# Changing a minibinder against a DUF3783 domain-containing protein

Target, a DUF3783 domain-containing protein: MKKIIIYFGDQTDKQAVVEQVLNQLNADYRVLQDHELGQRVGTLLGLDGFTKTPDTTNTHHSIDLMLFEEAADEDILQLNTLLQAAGTEMKRKAMLTEHNRNWRFHDLLTEIEREHTYFQMVDAIRTLLVQSSELIIEDYTPASWSAYEKAFYQAYDCINKECSLEEISTAYHALSDAKNSYSETNKI

Starting binder: FLERRERLDRLILDQSLEVQQLQRTGDRAALERAKALLQAYVDARAALIAAFGNFYPGGDSPLARRR

The two are predicted to dock like this:
């Protein structure tokens, strides 16, 4: 497991316990302060080709993040197990990529906030699509089933096409409404 | 782990479509087998998340392509 970058945001009450677990693992880690968030991810990791910028932007984000330069699945599993045993967690994790190594850390934190919202909605739609397996077509009128089926395919297509957050939100509500209306109006 | 999660996401999506399509065929044995496989994929994904936690793309996502 290579270097880890940690930002606690507003979750500073868990910092001591998280660091104890990392020290137990003899992990190479760095805790970022607000005044360091203007630096590029690659600079904070000490990667070749990155230099410290003169930017001393002092910004604050409410979210936490644990960024891994590189980690094996076994190391991530061990870390997560020890954090859980210690009664804590790091809710947001990311890996270093070809692209995000060039980002200022505060821009990465902003993107993680946007990704959280987006993928929560994707997960909500996935859950609704899975729940469709519980419906029994014979219990419902052909017209009500066809209306639900249309909403199902539209939501499926939206996830498959990786639509915008607005489009995903629209697809979620359309499918949810069709499912609820179908359940309430067509049971005999 | 990340590759397995992505594969399971795809499998869940595709299998949910297969279950939906099988509803109209009247083949209840095929439908029940497809629902069982879907549930197996859902359970496997849940176990991965419980073990490894939530990883975000960190800028390599549909949202980044829209900026």
């Amino acid at each position: 497991m290579k270097k880890i970058i940690i930002y606690f945001g507003d979750q500073t009450d868990k910092q001591a316990v998280v660091e104890q677990v990392l020290n137990q693992l003899n992990a190479d880690y760095r805790v970022l302060q607000d005044h360091e968030l203007g630096q590029r991810v690659g600079t904070l990791l000490g990667l070749d080709g990155f230099t410290k910028t003169p930017d001393t932007t002092n910004t604050h984000h409410s979210i936490d993040l644990m960024l891994f330069e590189e980690a094996a699945d076994e190391d991530i599993l061990q870390l997560n197990t020890l954090l859980q045993a210690a009664g804590t967690e790091m809710k947001r994790k990311a890996m270093l990529t070809e692209h995000n190594r060039n980002w200022r850390f505060h821009d990465l934190l902003t993107e993680i906030e946007r990704e959280h919202t987006y993928f929560q909605m994707v997960d909500a739609i996935r859950t609704l699509l899975v729940q469709s397996s519980e419906l029994i077509i014979e219990d419902y009128t052909p017209a009500s089933w066809s209306a639900y089926e249309k909403a199902f395919y539209q939501a499926y297509d939206c996830i498959n096409k990786e639509c915008s957050l607005e489009e995903i939100s629209t697809a979620y509500h359309a499918l949810s409404d069709a499912k609820n209306s179908y359940s309430e109006t067509n049971k005999i | 782990f990340l590759e397995r999660r992505e594969r399971l996401d795809r499998l869940i999506l595709d299998q949910s479509l297969e279950v939906q399509q099988l509803q109209r065929t009247g083949d209840r044995a095929a439908l029940e087998r497809a629902k069982a496989l879907l549930q197996a994929y859902v359970d496997a994904r849940a176990a991965l998340i419980a073990a490894f936690g939530n990883f975000y793309p960190g800028g390599d996502s549909p949202l980044a392509r829209r900026r």

However plausible, all structures and binding outcomes here are computed predictions, not measurements.

## G59Y

Q: The backbone of binder loop residue G59 hydrogen-bonds to target E115. With G59Y, would the complex be more or less stable?

A: Less stable, by prediction, so the starting design remains the current lead. Y59 rests against target H99 and W103, but E115 loses both the hydrogen bond and its contact with binder L63. Glycine probably allows a loop shape that tyrosine disturbs.

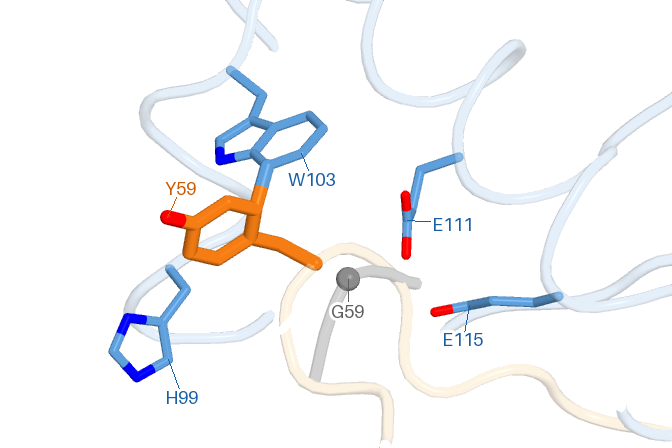
G59Y, with the old residue in gray, the new in orange, and target H99, W103, E111 and E115 in blue. The close-ups each come from a single predicted structure, whose polar contacts are dashed; only those that persist from model to model count as bonds in the text.

## R10Q

Q: R10, in the binder's first helix, hydrogen-bonds to target N160. Is R10Q expected to enhance or reduce affinity?

A: It is expected to do neither, and is not kept. Glutamine's amide also bonds to N160, which suggests that this contact needs no positive charge.

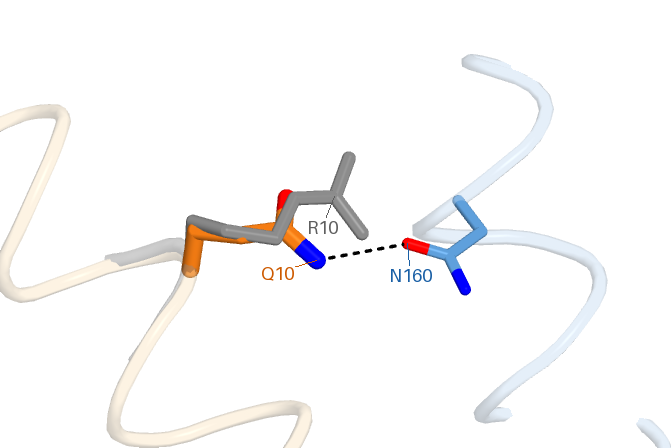
R10Q beside target N160.

## L17F

Q: L17, in the binder's first helix, lies against target Y153 and Y156. L17F would impair recognition of the target: true?

A: Not true; predicted recognition holds steady, and leucine stays. Phenylalanine meets the same tyrosines, apparently covering them no more usefully.

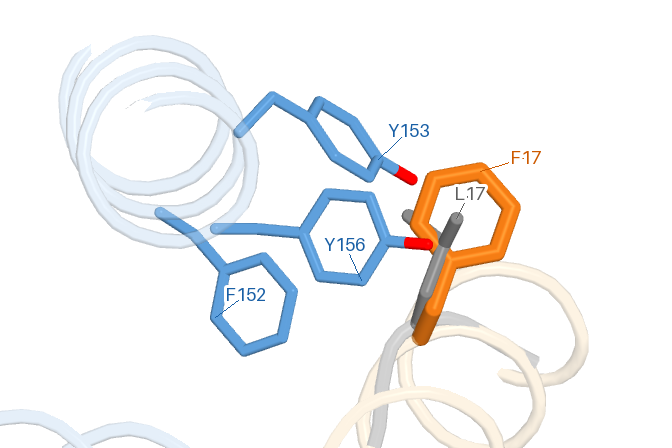
L17F with target F152, Y153 and Y156.

## S61G

Q: Binder loop residue S61 touches target F119. Would the S61G variant be a stronger or a weaker candidate for binding?

A: Stronger, the prediction suggests, and it becomes the current lead. G61 only grazes target E115, but binder D60 gains a hydrogen bond to target T97, and binder P62 now meets F119. Glycine's flexibility may let its neighbors settle into better positions.

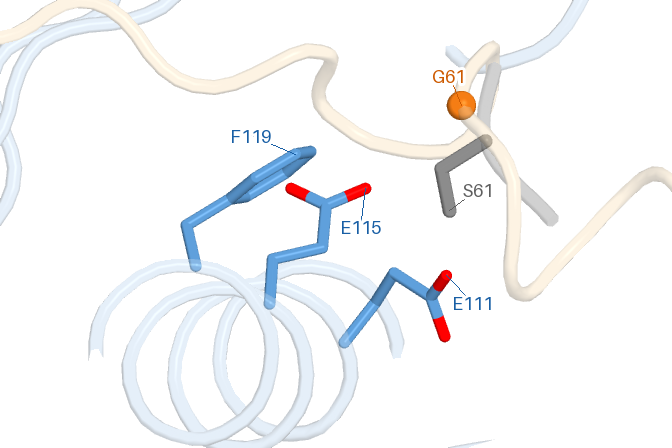
S61G with target E111, E115 and F119.

## N54P

Q: N54, in the binder's strand, hydrogen-bonds backbone to backbone with target K93. With N54P, is binding tightened or loosened?

A: Seemingly neither, as modelled, so N54 stays. Proline preserves the bond, presumably through its carbonyl, and touches target K91, while binder Y56 loses contact with target I112. The gain and loss may cancel.

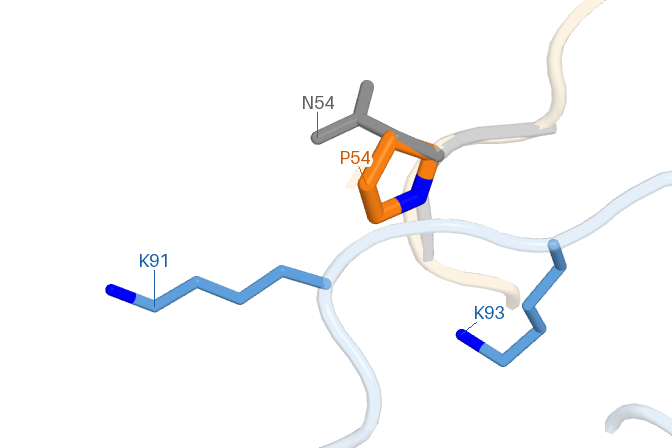
N54P beside target K91 and K93.

## R10Q again

Q: In the current lead, binder helix residue R10 has no lasting target contact. If R10Q goes in now, is the complex more or less stable?

A: About equally stable in the prediction, and the change is again left out. Q10 hydrogen-bonds to target N160, perhaps gaining little over bonding to water.

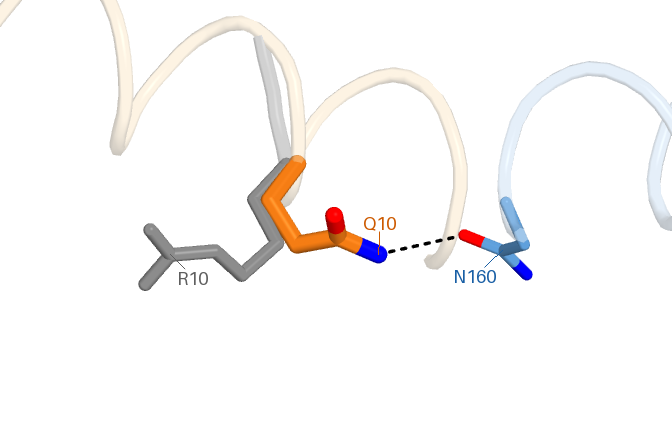
R10Q and target N160.

## F55M

Q: F55, in the binder's strand, nestles among target F68, I76, K93, A94 and M95. Is F55M expected to be affinity-enhancing or affinity-reducing?

A: Expected to be reducing, so F55 stays. Methionine retains K93, A94 and M95 but misses F68 and I76, and binder A50 loses its backbone hydrogen bond to target N80. A slim, flexible chain probably fills this largely hydrophobic site less well than a ring.

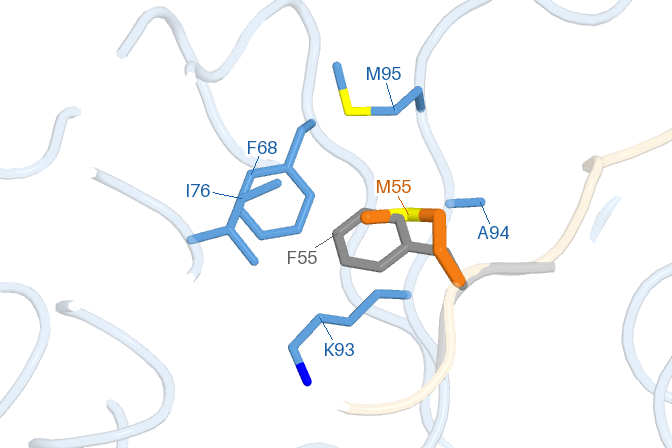
F55M among target F68, I76, K93, A94 and M95.

## Q20L

Q: Q20, in the binder's first helix, sits against target F152 and Y153. Is it true that Q20L would impair recognition?

A: No; recognition is predicted to improve, and Q20L joins S61G in the current lead. L20 contacts target W145, Y148, E149 and F152, while binder L17 gains contact with F152 and binder R24 with E149. Nonpolar leucine likely suits this aromatic patch better than an amide, which is costly to pull away from water.

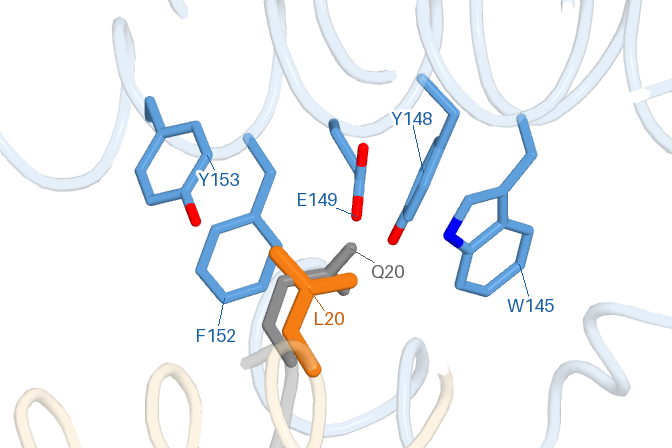
Q20L with target W145, Y148, E149, F152 and Y153.

## R45K

Q: R45, in the binder's second helix, forms a salt bridge with target D123, close to the target's like-charged R126. Is the R45K variant a stronger or a weaker candidate?

A: Neither; its computed binding seems equivalent, and R45 stays. Lysine keeps both the bridge and the positive neighbor, while binder I12 loses contact with R126. The balance of charges probably remains much the same.

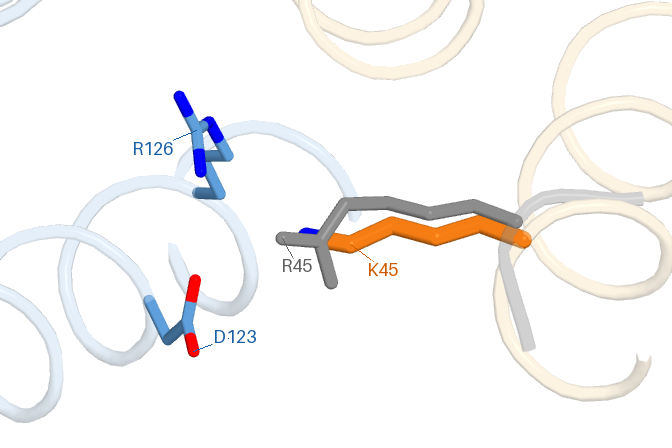
R45K near target D123 and R126.

## F55H

Q: Binder strand residue F55 contacts target F68, I76, K93, A94 and M95. Does F55H tighten or loosen binding?

A: Apparently neither, by prediction, and it is not adopted. Histidine gives up A94 and M95 but holds F68, I76 and K93. Target N80 trades its hydrogen bond with the binder backbone at A50 for one at F52. Comparison with methionine suggests that a ring reaching F68 and I76 matters, though the replacement bond may also help.

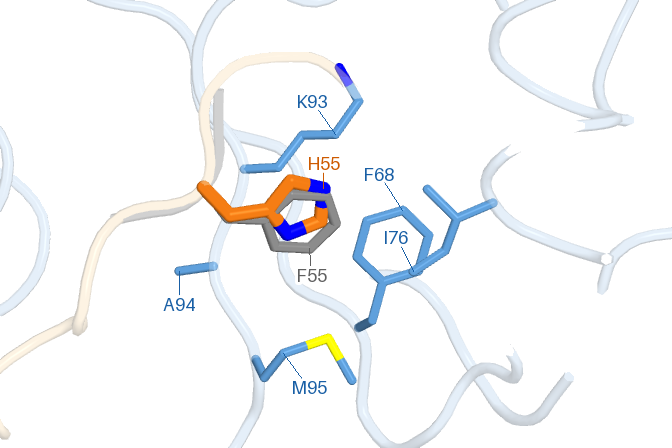
F55H among target F68, I76, K93, A94 and M95.

## L38Y

Q: L38, in the binder's second helix, leans on target V130. Would L38Y make the complex more or less stable?

A: Far less stable, as modelled, so leucine stays. Y38 still touches V130, but contacts shift elsewhere. Binder F1 lets go of target D73, and binder D14 loses its hydrogen bond to target Y156. Binder R5 meets target F119 and nears the target's like-charged R126, which binder L8 now touches. The bulkier ring may push the helices out of position.

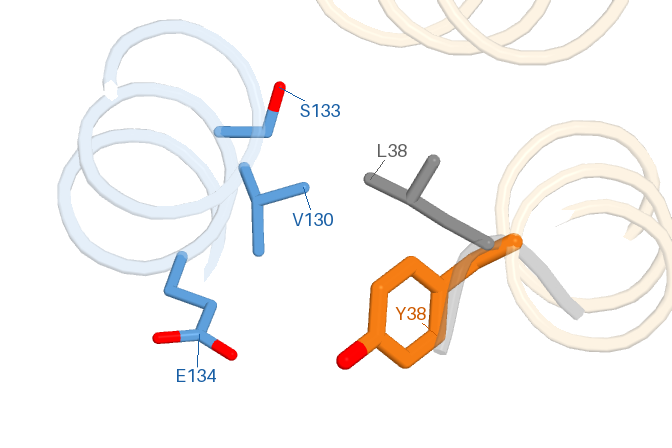
L38Y with target V130, S133 and E134.

## F1R

Q: F1, in the binder's N-terminal loop, touches target D73 and hydrogen-bonds to it through the backbone. Is F1R expected to enhance or reduce affinity?

A: Neither effect is expected, and F1 stays. R1 hydrogen-bonds to the backbone of target A71 and touches target I76, and binder R1 and R4 both form salt bridges with D73. These additions leave the unchanged outcome unexplained.

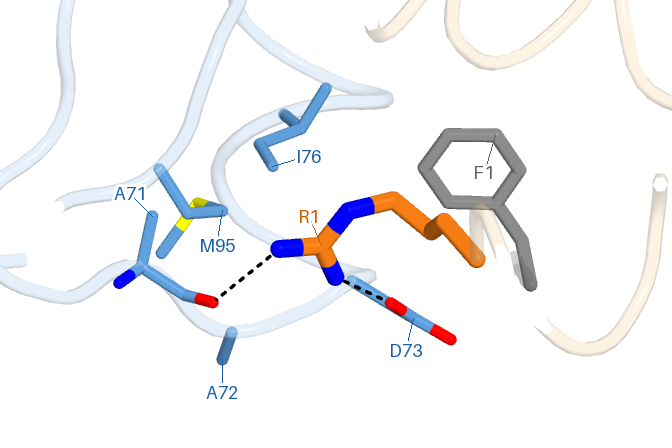
F1R with target A71, D73 and I76.

## F1W

Q: The binder's terminal F1 rests on target D73, with a backbone hydrogen bond. F1W would impair recognition: true?

A: Not true; modelled recognition stays steady, and the change is dropped. Tryptophan makes the same contacts, so its larger ring appears to add nothing.

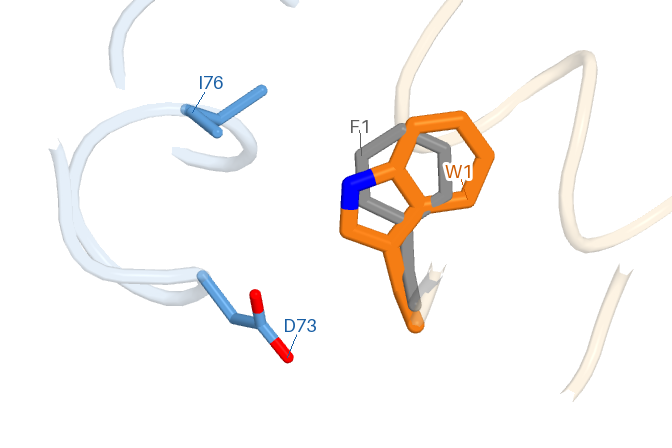
F1W beside target D73 and I76.

## R66S

Q: R66, in the binder's tail, hydrogen-bonds to the backbone of target E162, touches target C163 and S164, and forms a salt bridge with target E167. Would R66S make a stronger or a weaker candidate?

A: Neither; it is predicted to be equivalent, and R66 stays. Serine has no persistent target contact, and binder R24 no longer rests against target E149. The contacts do not explain why so much loss is tolerated.

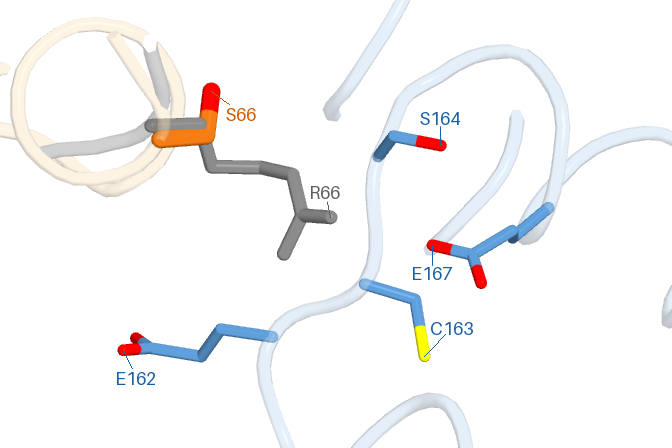
R66S with target E162, C163, S164 and E167.

## Y56I

Q: Binder strand residue Y56 lies against target R92, I112, E115 and H116, hydrogen-bonds to H116, and pairs backbones with target K93. With Y56I, is binding tightened or loosened?

A: Neither, by the look of the prediction, so Y56 stays. Isoleucine keeps everything except the bond to H116. Elsewhere, binder F1 reaches target I76, and binder R24 stops resting on target E149. Nonpolar bulk and backbone pairing seem to suffice here.

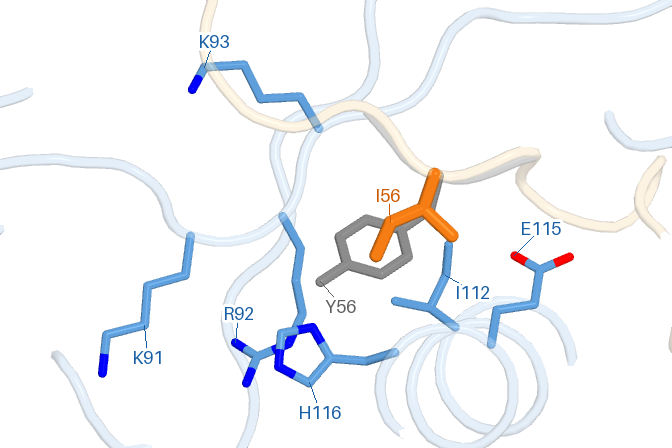
Y56I with target R92, K93, I112, E115 and H116.

## R65Y

Q: R65, in the binder's tail, forms a salt bridge with target E162. With R65Y, would the complex be more or less stable?

A: It is computed to be less stable, so R65 stays. Tyrosine finds no lasting partner, and binder R66 loses its bridge to target E167. Since R66S sheds that bridge without apparent cost, the lost pairing with E162 is the likelier cause.

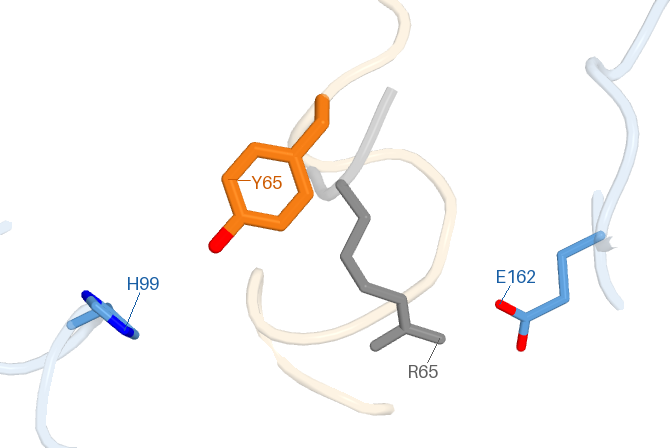
R65Y with target H99 and E162.

## F55W

Q: The binder's strand sets F55 against target F68, I76, K93, A94 and M95. Is F55W expected to be affinity-enhancing or affinity-reducing?

A: Expected to be neither, and F55 stays. Tryptophan retains all these contacts, supporting the inference that this site accepts rings of various sizes that reach F68 and I76.

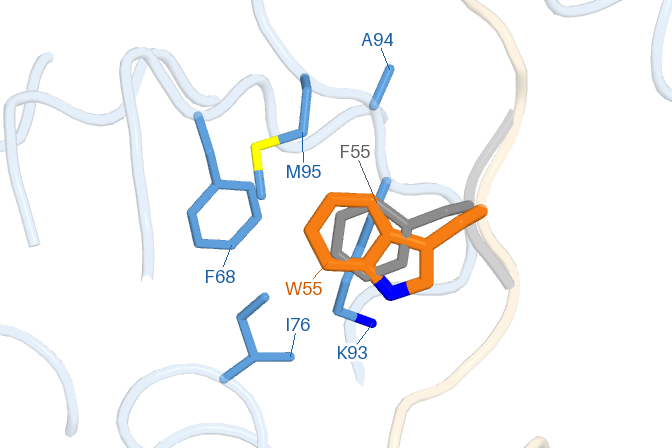
F55W among target F68, I76, K93, A94 and M95.

## The resulting design

The best design overall carries S61G+Q20L. It is predicted to bind better than the starting design, with a confidently modelled interface.

Its sequence: FLERRERLDRLILDQSLEVLQLQRTGDRAALERAKALLQAYVDARAALIAAFGNFYPGGDGPLARRR

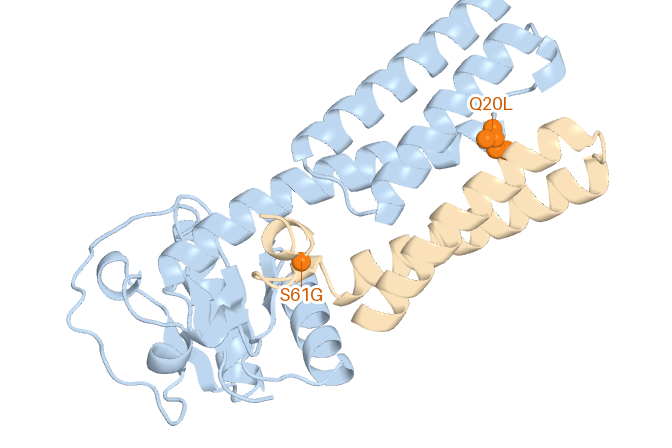
The whole final complex, with the target pale blue, the binder pale orange and the S61G+Q20L changes as orange spheres.

## What this target wants from a binder

In the binder's first helix, the predictions favor nonpolar side chains facing the target's aromatic surface from W145 to Y156: leucine over glutamine at 20, and leucine or phenylalanine at 17. In the second helix they strongly favor leucine over tyrosine at 38, against target V130, while arginine or lysine serves at 45, opposite target D123.

In the binder's strand, which pairs with target K93, they favor an aromatic ring at 55 that reaches target F68 and I76, and accept tyrosine or isoleucine at 56. In the loop and tail that follow, they favor glycine at 59 and 61 and arginine at 65, facing target E162. Binder positions 1, 10, 54 and 66 tolerate the changes tried, and extra contacts there bring no predicted gain.

The predictions argue against adding tyrosine's bulk at 38 or 59, replacing the ring at 55 with methionine, and trading the charge at 65 for tyrosine.